Replacements at an antibody interface with the arsenic repressor ArsD

An arginine on a helix of the target is the most distinctive feature of this site: in the starting model, two acidic side chains of the antibody pair with it. The target is ArsD, the arsenical resistance operon trans-acting repressor from Actinomycetota, and the sequence shown may be one domain of it. The binder is an antibody Fv, with a heavy chain (H:) and a light chain (L:). Every structure and every binding outcome here is computed; none is measured.

Target sequence: MRDAADHTSTRSHVDLLVVDKPGVSSGCACSATDPALPRFAGDLEWLRWQGVTVRRIDPRVTGKELGGDADATAAVATHGYESLPIILVDGRVRHVGAYPDRATLTAIVAAAKDGTTGPDEE

Starting binder: VH: QVQLQESGPGLVKPSQTLSLTCTVSGYSISSSGSWNWIRQHPGKGLEWIGYIALYDYTLYNPSLKSRVTISRDTSKNQFSLKLSSVTAADTAVYYCARSDSTSSYWGQGTLVTVSS VL: DVVMTQSPLSLPVTLGQPASISCRSSQSLLFSDGGNFVEWFQQRPGQSPRLLIYGTSYRASGVPDRFSGSGSGTDFTLKISRVEAEDVGVYYCYQEGFFTDTFGQGTKLEIK

Modelled complex:
Amino acid sequence: MRDAADHTSTRSHVDLLVVDKPGVSSGCACSATDPALPRFAGDLEWLRWQGVTVRRIDPRVTGKELGGDADATAAVATHGYESLPIILVDGRVRHVGAYPDRATLTAIVAAAKDGTTGPDEE
Amino acid sequence: QVQLQESGPGLVKPSQTLSLTCTVSGYSISSSGSWNWIRQHPGKGLEWIGYIALYDYTLYNPSLKSRVTISRDTSKNQFSLKLSSVTAADTAVYYCARSDSTSSYWGQGTLVTVSS
Amino acid sequence: DVVMTQSPLSLPVTLGQPASISCRSSQSLLFSDGGNFVEWFQQRPGQSPRLLIYGTSYRASGVPDRFSGSGSGTDFTLKISRVEAEDVGVYYCYQEGFFTDTFGQGTKLEIK
């Protein structure tokens, strides 16, 4: 069976927030322009099955105020709109600039469960 | 463009530790993606050994987990495989590879023979 | 554990004819959440594997359009519309799991 030694369960709940490039999560155009995006969406659903709370903010829908989310607003203010997508875990930026693969997502979540303050500049 | 090259001894004695290094150029090993080891026994198919990813997160094939360690040295842009307590059954071509959602880059492979 | 089962394991084909390779994943409810994607790799004789198809149906860079992938759930297919001599080799399906990644057994494509 799978390597359980890869993570320790110091926390039972993780809140993952994706601030999307505009239009990615709100329409089918994302499938036509970036074939990796259906895989990313599936990977997020896979994380939900693992108990991760996953939220997405699409600036095309919310506008620049990002639905009033303070962490998303601070992240975009710090990294710039051109750095989207931005991925936050428990309010902290963990990944910017690209939609990560499953191994990277898994690593980000595992680090958050450990309480590790890994790099946010990725 | 990403290039990967395996290196290490081609002959390892039984019960010893098989140790291989993958040298990466054209991309930083500190970046996202999975950094994999895969092997292929003579005349057989591919067997995934494991990967190392961001934050040194590792995932190993359960059948090998008790004997496998994958690590990285970011200062040399390298990642490594150690497989302990080898037997003749561990004779194979060993590949390193980088994967993400849309691409996969493989080394040329290196044959490791486990023999007295 | 995820098991990827390929069929057939040996595939002799006449040049210019189509070829089809099946792959079935043993994954259960975990894959119903949209994490059920397959990659296809080609290994030509004496060479390292190369990626042909990612995300079940997208051709990797540099892959000719005679290669196509399809499938959903647990059943996936690689098709070659017209087999060429350079297509000889072994084809592997592959799936990333949460707890393990798994290759199929391989399908050896040969020219009759």

Residues are numbered sequentially along each chain shown, not by an antibody scheme. H: and L: mark binder residues; those without a prefix belong to the target.

The arginine is Arg39, and its partners are L:Glu39 and L:Glu96. Nearby, L:Leu30 packs against Trp49 and L:Phe98 against Trp46, while L:Tyr54 and L:Tyr58 rest on Pro35. The heavy chain covers a different patch, where H:Tyr55 and H:Tyr57 lie over a helix lined with small residues, including Ala107 and Ala110. Each trial below changes the running best, and a replacement is carried forward only if it ranks better.

Trial 1 is L:F98P, in CDR-L3. It ranks far better than the starting design and becomes the running best. The phenylalanine packs on Trp46 and Gln50; the proline keeps only the contact with Trp46. Fewer contacts do not account for so large a predicted gain. One inference is that a smaller side chain, still nonpolar, suits the tryptophan better than a bulky ring does.

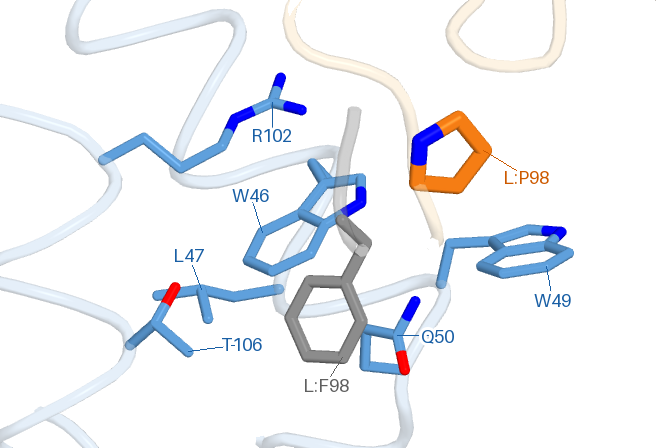
L:F98P in CDR-L3, with the old side chain in gray, the new one in orange and target residues, including Trp46, Trp49 and Gln50, in blue. Here and below, any dashes link polar atoms that lie close in one sampled model; the text follows the consensus of the predictions, so the two can differ.

Trial 2 is H:S34R, in CDR-H1. It scores far below the running best, which stays as it was. The serine makes only light contact with Asp101 and Ala103. With arginine there, the model no longer settles on a trustworthy placement of the binder, so there are no new contacts to read. Arginine's positive charge might seem a match for Asp101, but its length and bulk are probably too much for a spot that held a small side chain.

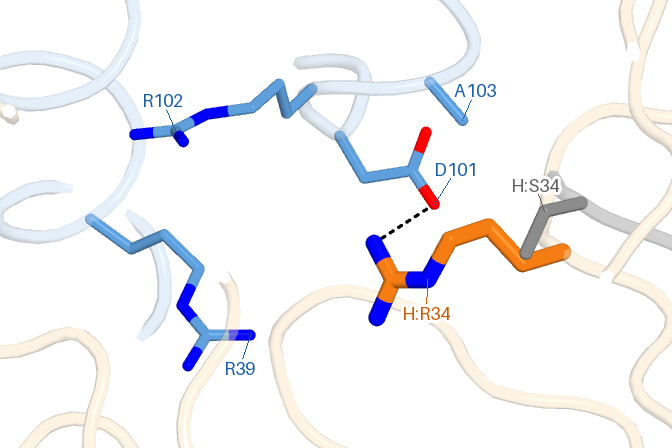
H:S34R in CDR-H1, drawn with target residues Arg39, Asp101, Arg102 and Ala103.

Trial 3 is L:Y58N, in CDR-L2. It is predicted to be strongly deleterious, and the running best is kept. The tyrosine packs its ring on Pro35; with asparagine, the predicted complex loses its reliable arrangement. Asparagine is smaller, polar and not aromatic, so it likely cannot replace the broad nonpolar face that the proline meets.

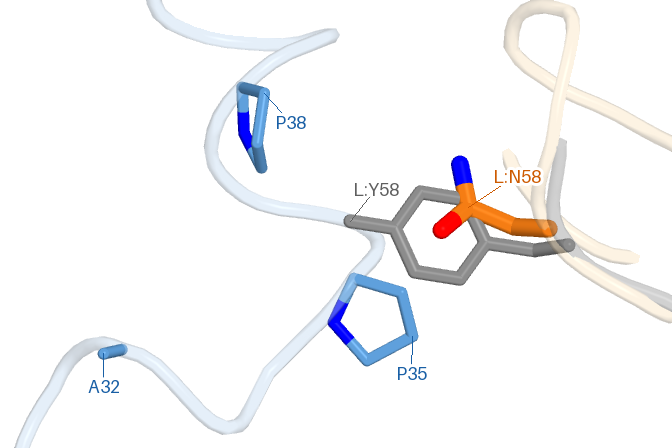
L:Y58N in CDR-L2, drawn with target residues Ala32, Pro35 and Pro38.

Trial 4 is H:Y57F, in CDR-H2. It ranks worse, so the tyrosine stays. Both side chains pack on Thr106, Ala107 and Ala110, and the listed contacts are the same before and after. They therefore do not explain the loss. The replacement removes only a hydroxyl, so that polar group is presumably worth something here, though the model does not show how.

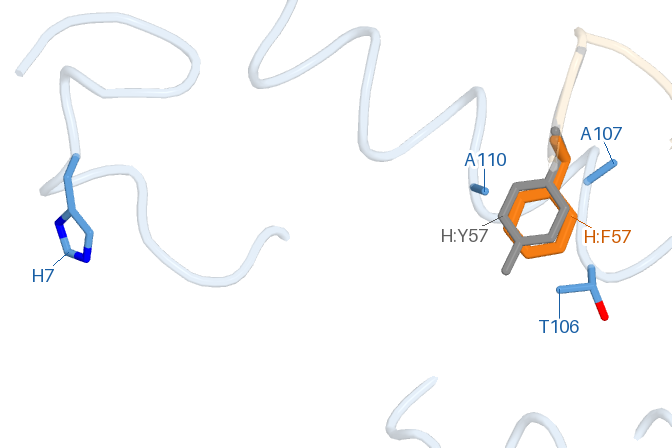
H:Y57F in CDR-H2, drawn with target residues His7, Thr106, Ala107 and Ala110.

Trial 5 is H:Y55L, also in CDR-H2. It is predicted to weaken binding, and the running best does not change. The tyrosine packs on Ala107, Ile108 and Ala111; the leucine reaches the same three residues but only grazes them. Leucine is nonpolar enough for this surface, yet it lacks the wide aromatic ring, which probably explains the thinner contact.

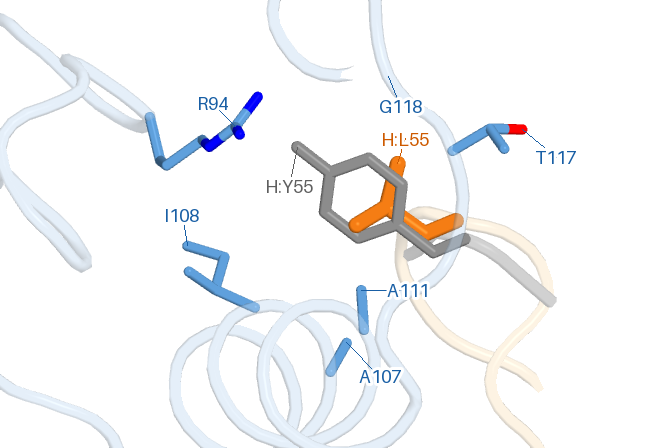
H:Y55L in CDR-H2, drawn with target residues Ala107, Ile108, Ala111 and Gly118, among others.

Trial 6 is H:G33S, in CDR-H1. It ranks far worse and is set aside. The glycine has no side chain, and its backbone hydrogen-bonds to Asp101 and Thr104. Once serine takes its place, the model gives no dependable pose. Serine is small, but it is still larger than glycine, and a likely reading is that there is little room for any side chain where the backbone lies this close to the target.

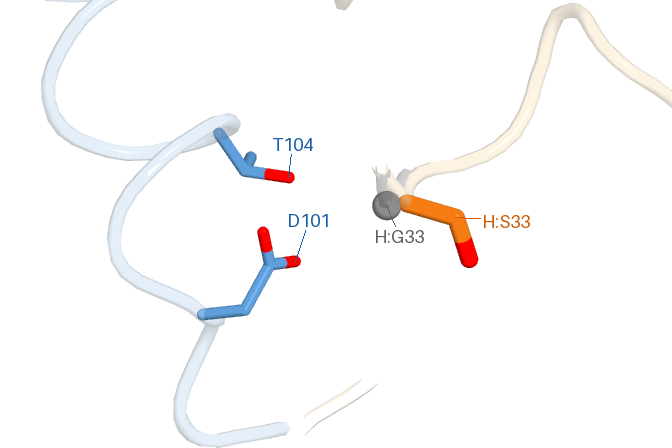
H:G33S in CDR-H1, with the variant laid onto the earlier design's pose beside target residues Asp101 and Thr104.

Trial 7 returns to CDR-H2 with H:Y55I. The predicted loss is large, and the tyrosine is retained. It again starts from packing on Ala107, Ile108 and Ala111, but the isoleucine variant yields no placement that can be relied on. Like leucine, isoleucine is nonpolar without being aromatic, so the result fits the idea that this position needs a ring.

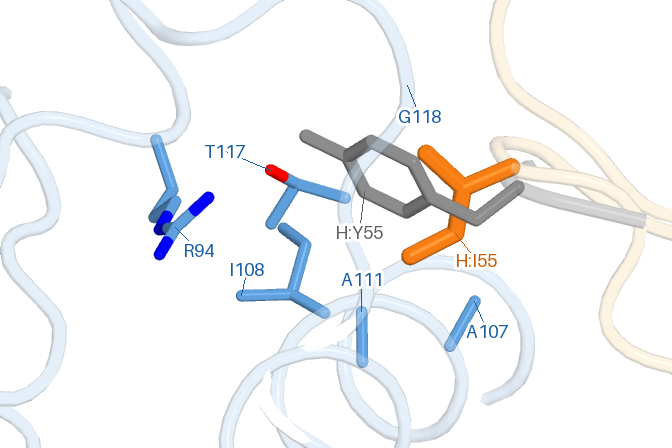
H:Y55I in CDR-H2, with the variant laid onto the earlier design's pose beside target residues including Ala107, Ile108 and Ala111.

Trial 8 is L:D101Y, in CDR-L3. It scores above the running best and replaces it. The aspartate has no lasting contact with the target, while the tyrosine just reaches Arg102. An aromatic ring can sit favorably near an arginine, which may help, but so slight a contact is thin evidence for the whole gain.

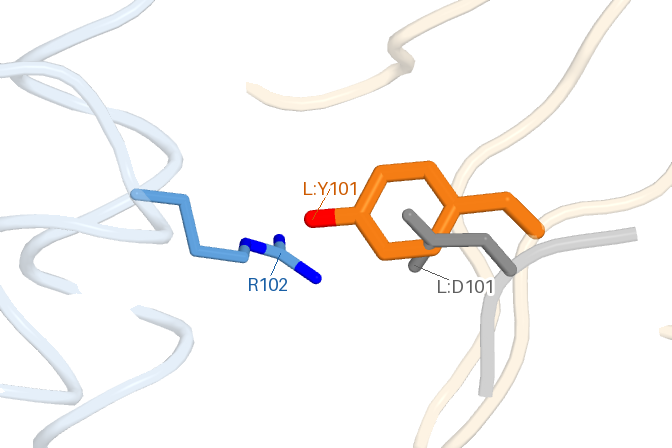
L:D101Y in CDR-L3, drawn with target residue Arg102.

Trial 9 is H:Y55F, which keeps the ring in CDR-H2 and drops its hydroxyl. It ranks worse, and the running best stands. In this background the tyrosine packs on Ala107, Ile108, Ala111, Thr116, Gly118 and Pro119, and its backbone hydrogen-bonds to Asp120. The phenylalanine keeps most of that packing but loses Thr116 and the backbone bond. The ring alone is apparently not enough; the polar hydroxyl seems to matter as well.

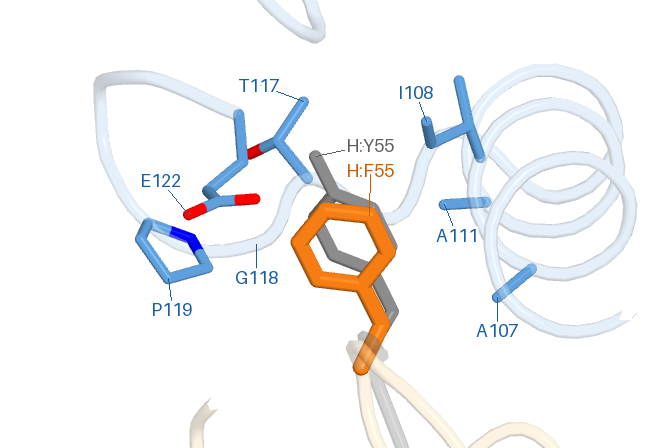
H:Y55F in CDR-H2, drawn with target residues including Ala107, Ile108, Ala111, Gly118 and Pro119.

Trial 10 is L:E96L, in CDR-L3. It is predicted to be about neutral, so the glutamate is kept. The glutamate forms a salt bridge with Arg39, and the uncharged leucine cannot. In the variant, the backbone at L:96 hydrogen-bonds to Arg102 instead, and L:Pro98 shifts its packing from Trp46 to Trp49. These changes may offset the lost charge pair.

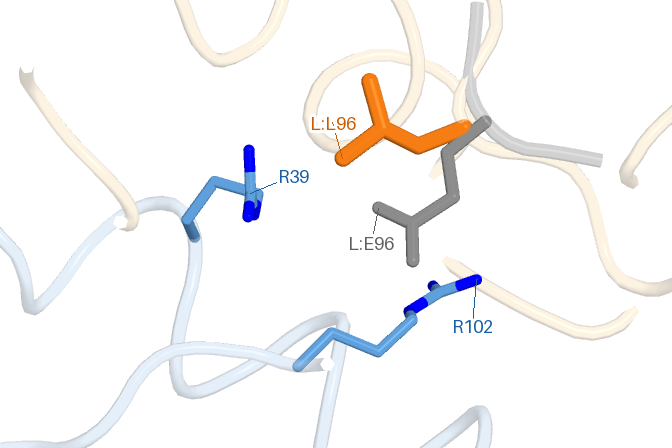
L:E96L in CDR-L3, drawn with target residues Arg39 and Arg102.

Trial 11 is L:Y58F, in CDR-L2. It ranks level with the running best, which is left alone. Here the tyrosine packs on Pro38, and so does the phenylalanine. The aromatic face is preserved and only the hydroxyl goes, so that group appears to be dispensable at this position.

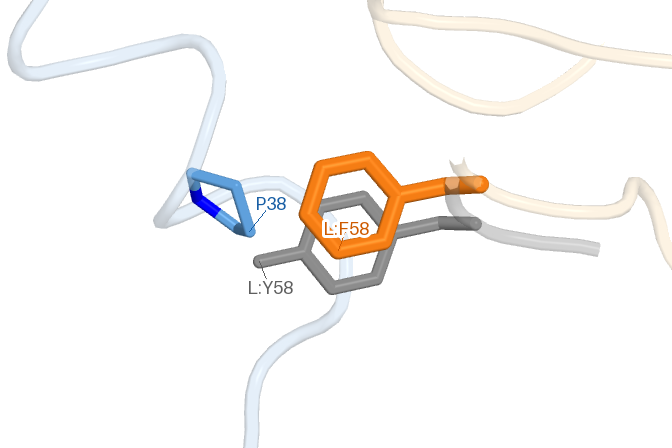
L:Y58F in CDR-L2, drawn with target residue Pro38.

Trial 12 is L:L30P, in CDR-L1. It is predicted to be beneficial and becomes the running best. By this stage the leucine has no steady contact with the target, whereas the proline packs on Trp49. Other contacts move too: L:Pro98 also packs on Trp49, the backbone of L:Gly35 hydrogen-bonds to Arg102, and H:Tyr55 hydrogen-bonds to Arg94 while losing its packing on Ala107. With so much shifting at once, the gain cannot be assigned to any single contact.

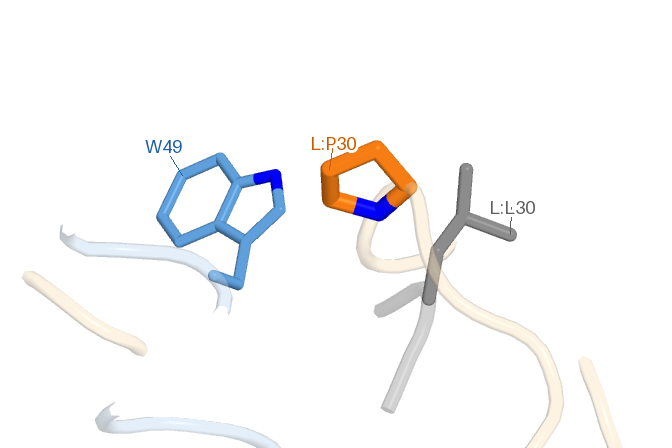
L:L30P in CDR-L1, with the old binder laid onto the new pose beside target residue Trp49.

Trial 13 is L:P30E, at the same position. It makes no clear difference, and the proline remains. Its packing on Trp49 fades to a light touch when glutamate takes over. Since the ranking holds, close packing by this one side chain is probably not decisive, and a charged residue is tolerated.

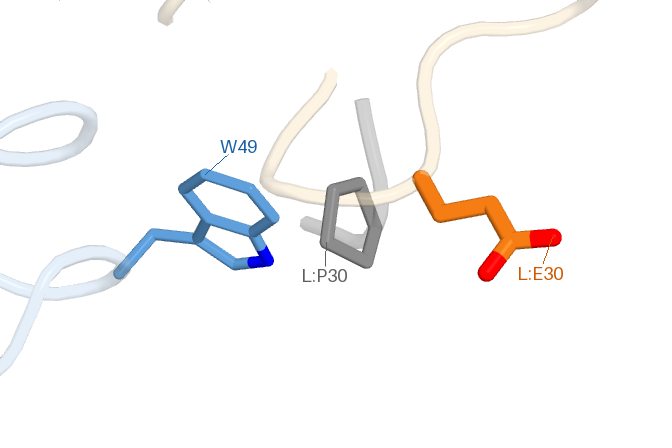
L:P30E in CDR-L1, drawn with target residue Trp49.

Trial 14 is H:L54N, in CDR-H2. It scores below the running best, so the leucine stays. The leucine packs on Thr104 and Asp120; the asparagine gives up Thr104, stays against Asp120 and hydrogen-bonds to it. Elsewhere, H:Tyr55 regains Ala107 and L:Tyr54 packs on Pro35, but the backbone bond from L:Glu96 to Arg102 and the packing of L:Pro98 on Trp49 disappear. The new polar contact seems not to repay the lost nonpolar one, though the distant changes may contribute.

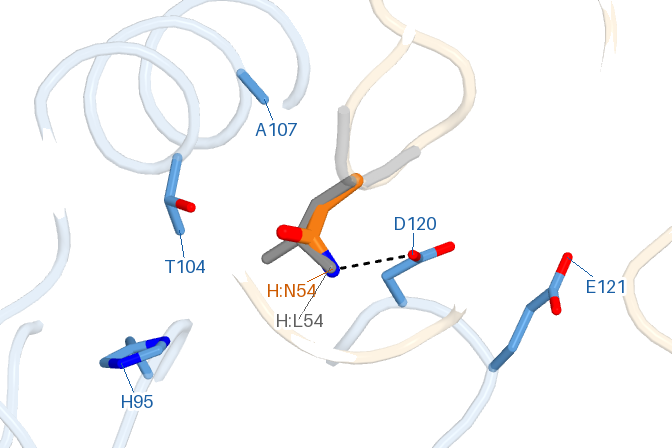
H:L54N in CDR-H2, drawn with target residues including Thr104, Ala107 and Asp120.

Trial 15 is H:S32A, in CDR-H1. It is predicted to be roughly neutral, and the running best is unchanged. The serine packs on Thr104, and its backbone hydrogen-bonds to Glu121. The alanine keeps the packing without the backbone bond, while L:Tyr54 gains contact with Pro35. The serine's hydroxyl therefore looks unimportant here.

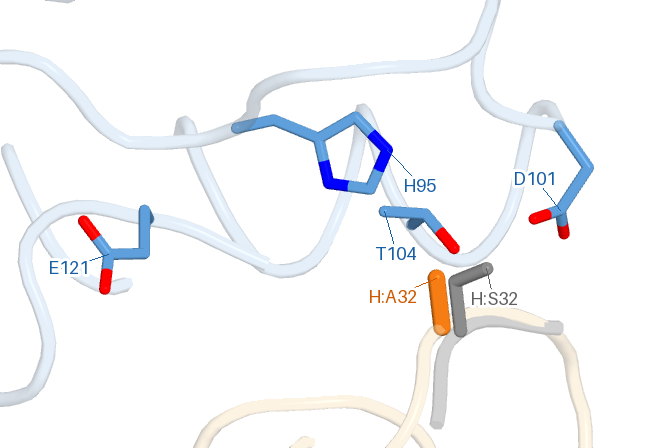
H:S32A in CDR-H1, drawn with target residues His95, Asp101, Thr104 and Glu121.

The overall best is the starting design with three light-chain replacements, L:F98P, L:D101Y and L:L30P. It ranks far better than the start, and its interface is modelled with confidence.

Final design: VH: QVQLQESGPGLVKPSQTLSLTCTVSGYSISSSGSWNWIRQHPGKGLEWIGYIALYDYTLYNPSLKSRVTISRDTSKNQFSLKLSSVTAADTAVYYCARSDSTSSYWGQGTLVTVSS VL: DVVMTQSPLSLPVTLGQPASISCRSSQSLPFSDGGNFVEWFQQRPGQSPRLLIYGTSYRASGVPDRFSGSGSGTDFTLKISRVEAEDVGVYYCYQEGPFTYTFGQGTKLEIK

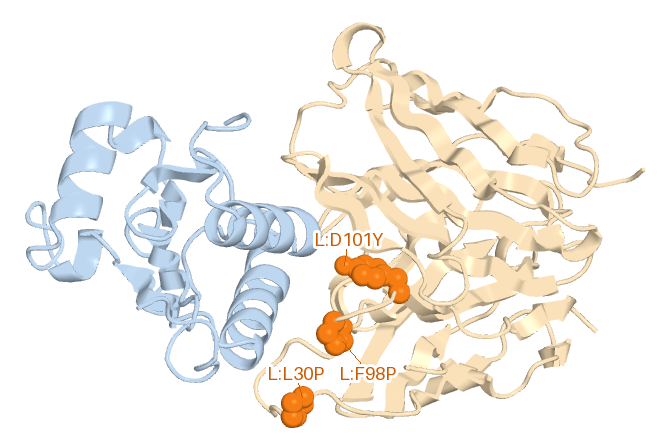
The whole final complex, with the target in pale blue, the binder in pale orange and the side chains that differ from the start as orange spheres.

What does this target want from a binder? On the helix around Ala107, Ile108 and Ala111, the predictions favor tyrosine at H:55: phenylalanine, leucine and isoleucine all rank lower, so both ring and hydroxyl seem to count. Tyrosine is also favored over phenylalanine at H:57, for reasons the contacts leave open. Near Thr104, they favor glycine at H:33, a small residue at H:34 and leucine rather than asparagine at H:54, while H:32 accepts serine or alanine.

On the light chain, L:58 calls for an aromatic ring against the prolines, with or without a hydroxyl. Proline is preferred to phenylalanine at L:98, beside the tryptophans, and to leucine at L:30, where glutamate does about as well. Tyrosine is preferred to aspartate at L:101, despite its faint contact. A glutamate at L:96 can pair with Arg39, but leucine ranks about the same, so that salt bridge does not look essential.

The replacements to avoid, on these predictions, are a long charged side chain at H:34, any added side chain at H:33 on the evidence of serine, and the loss of the aromatic ring at H:55 or L:58.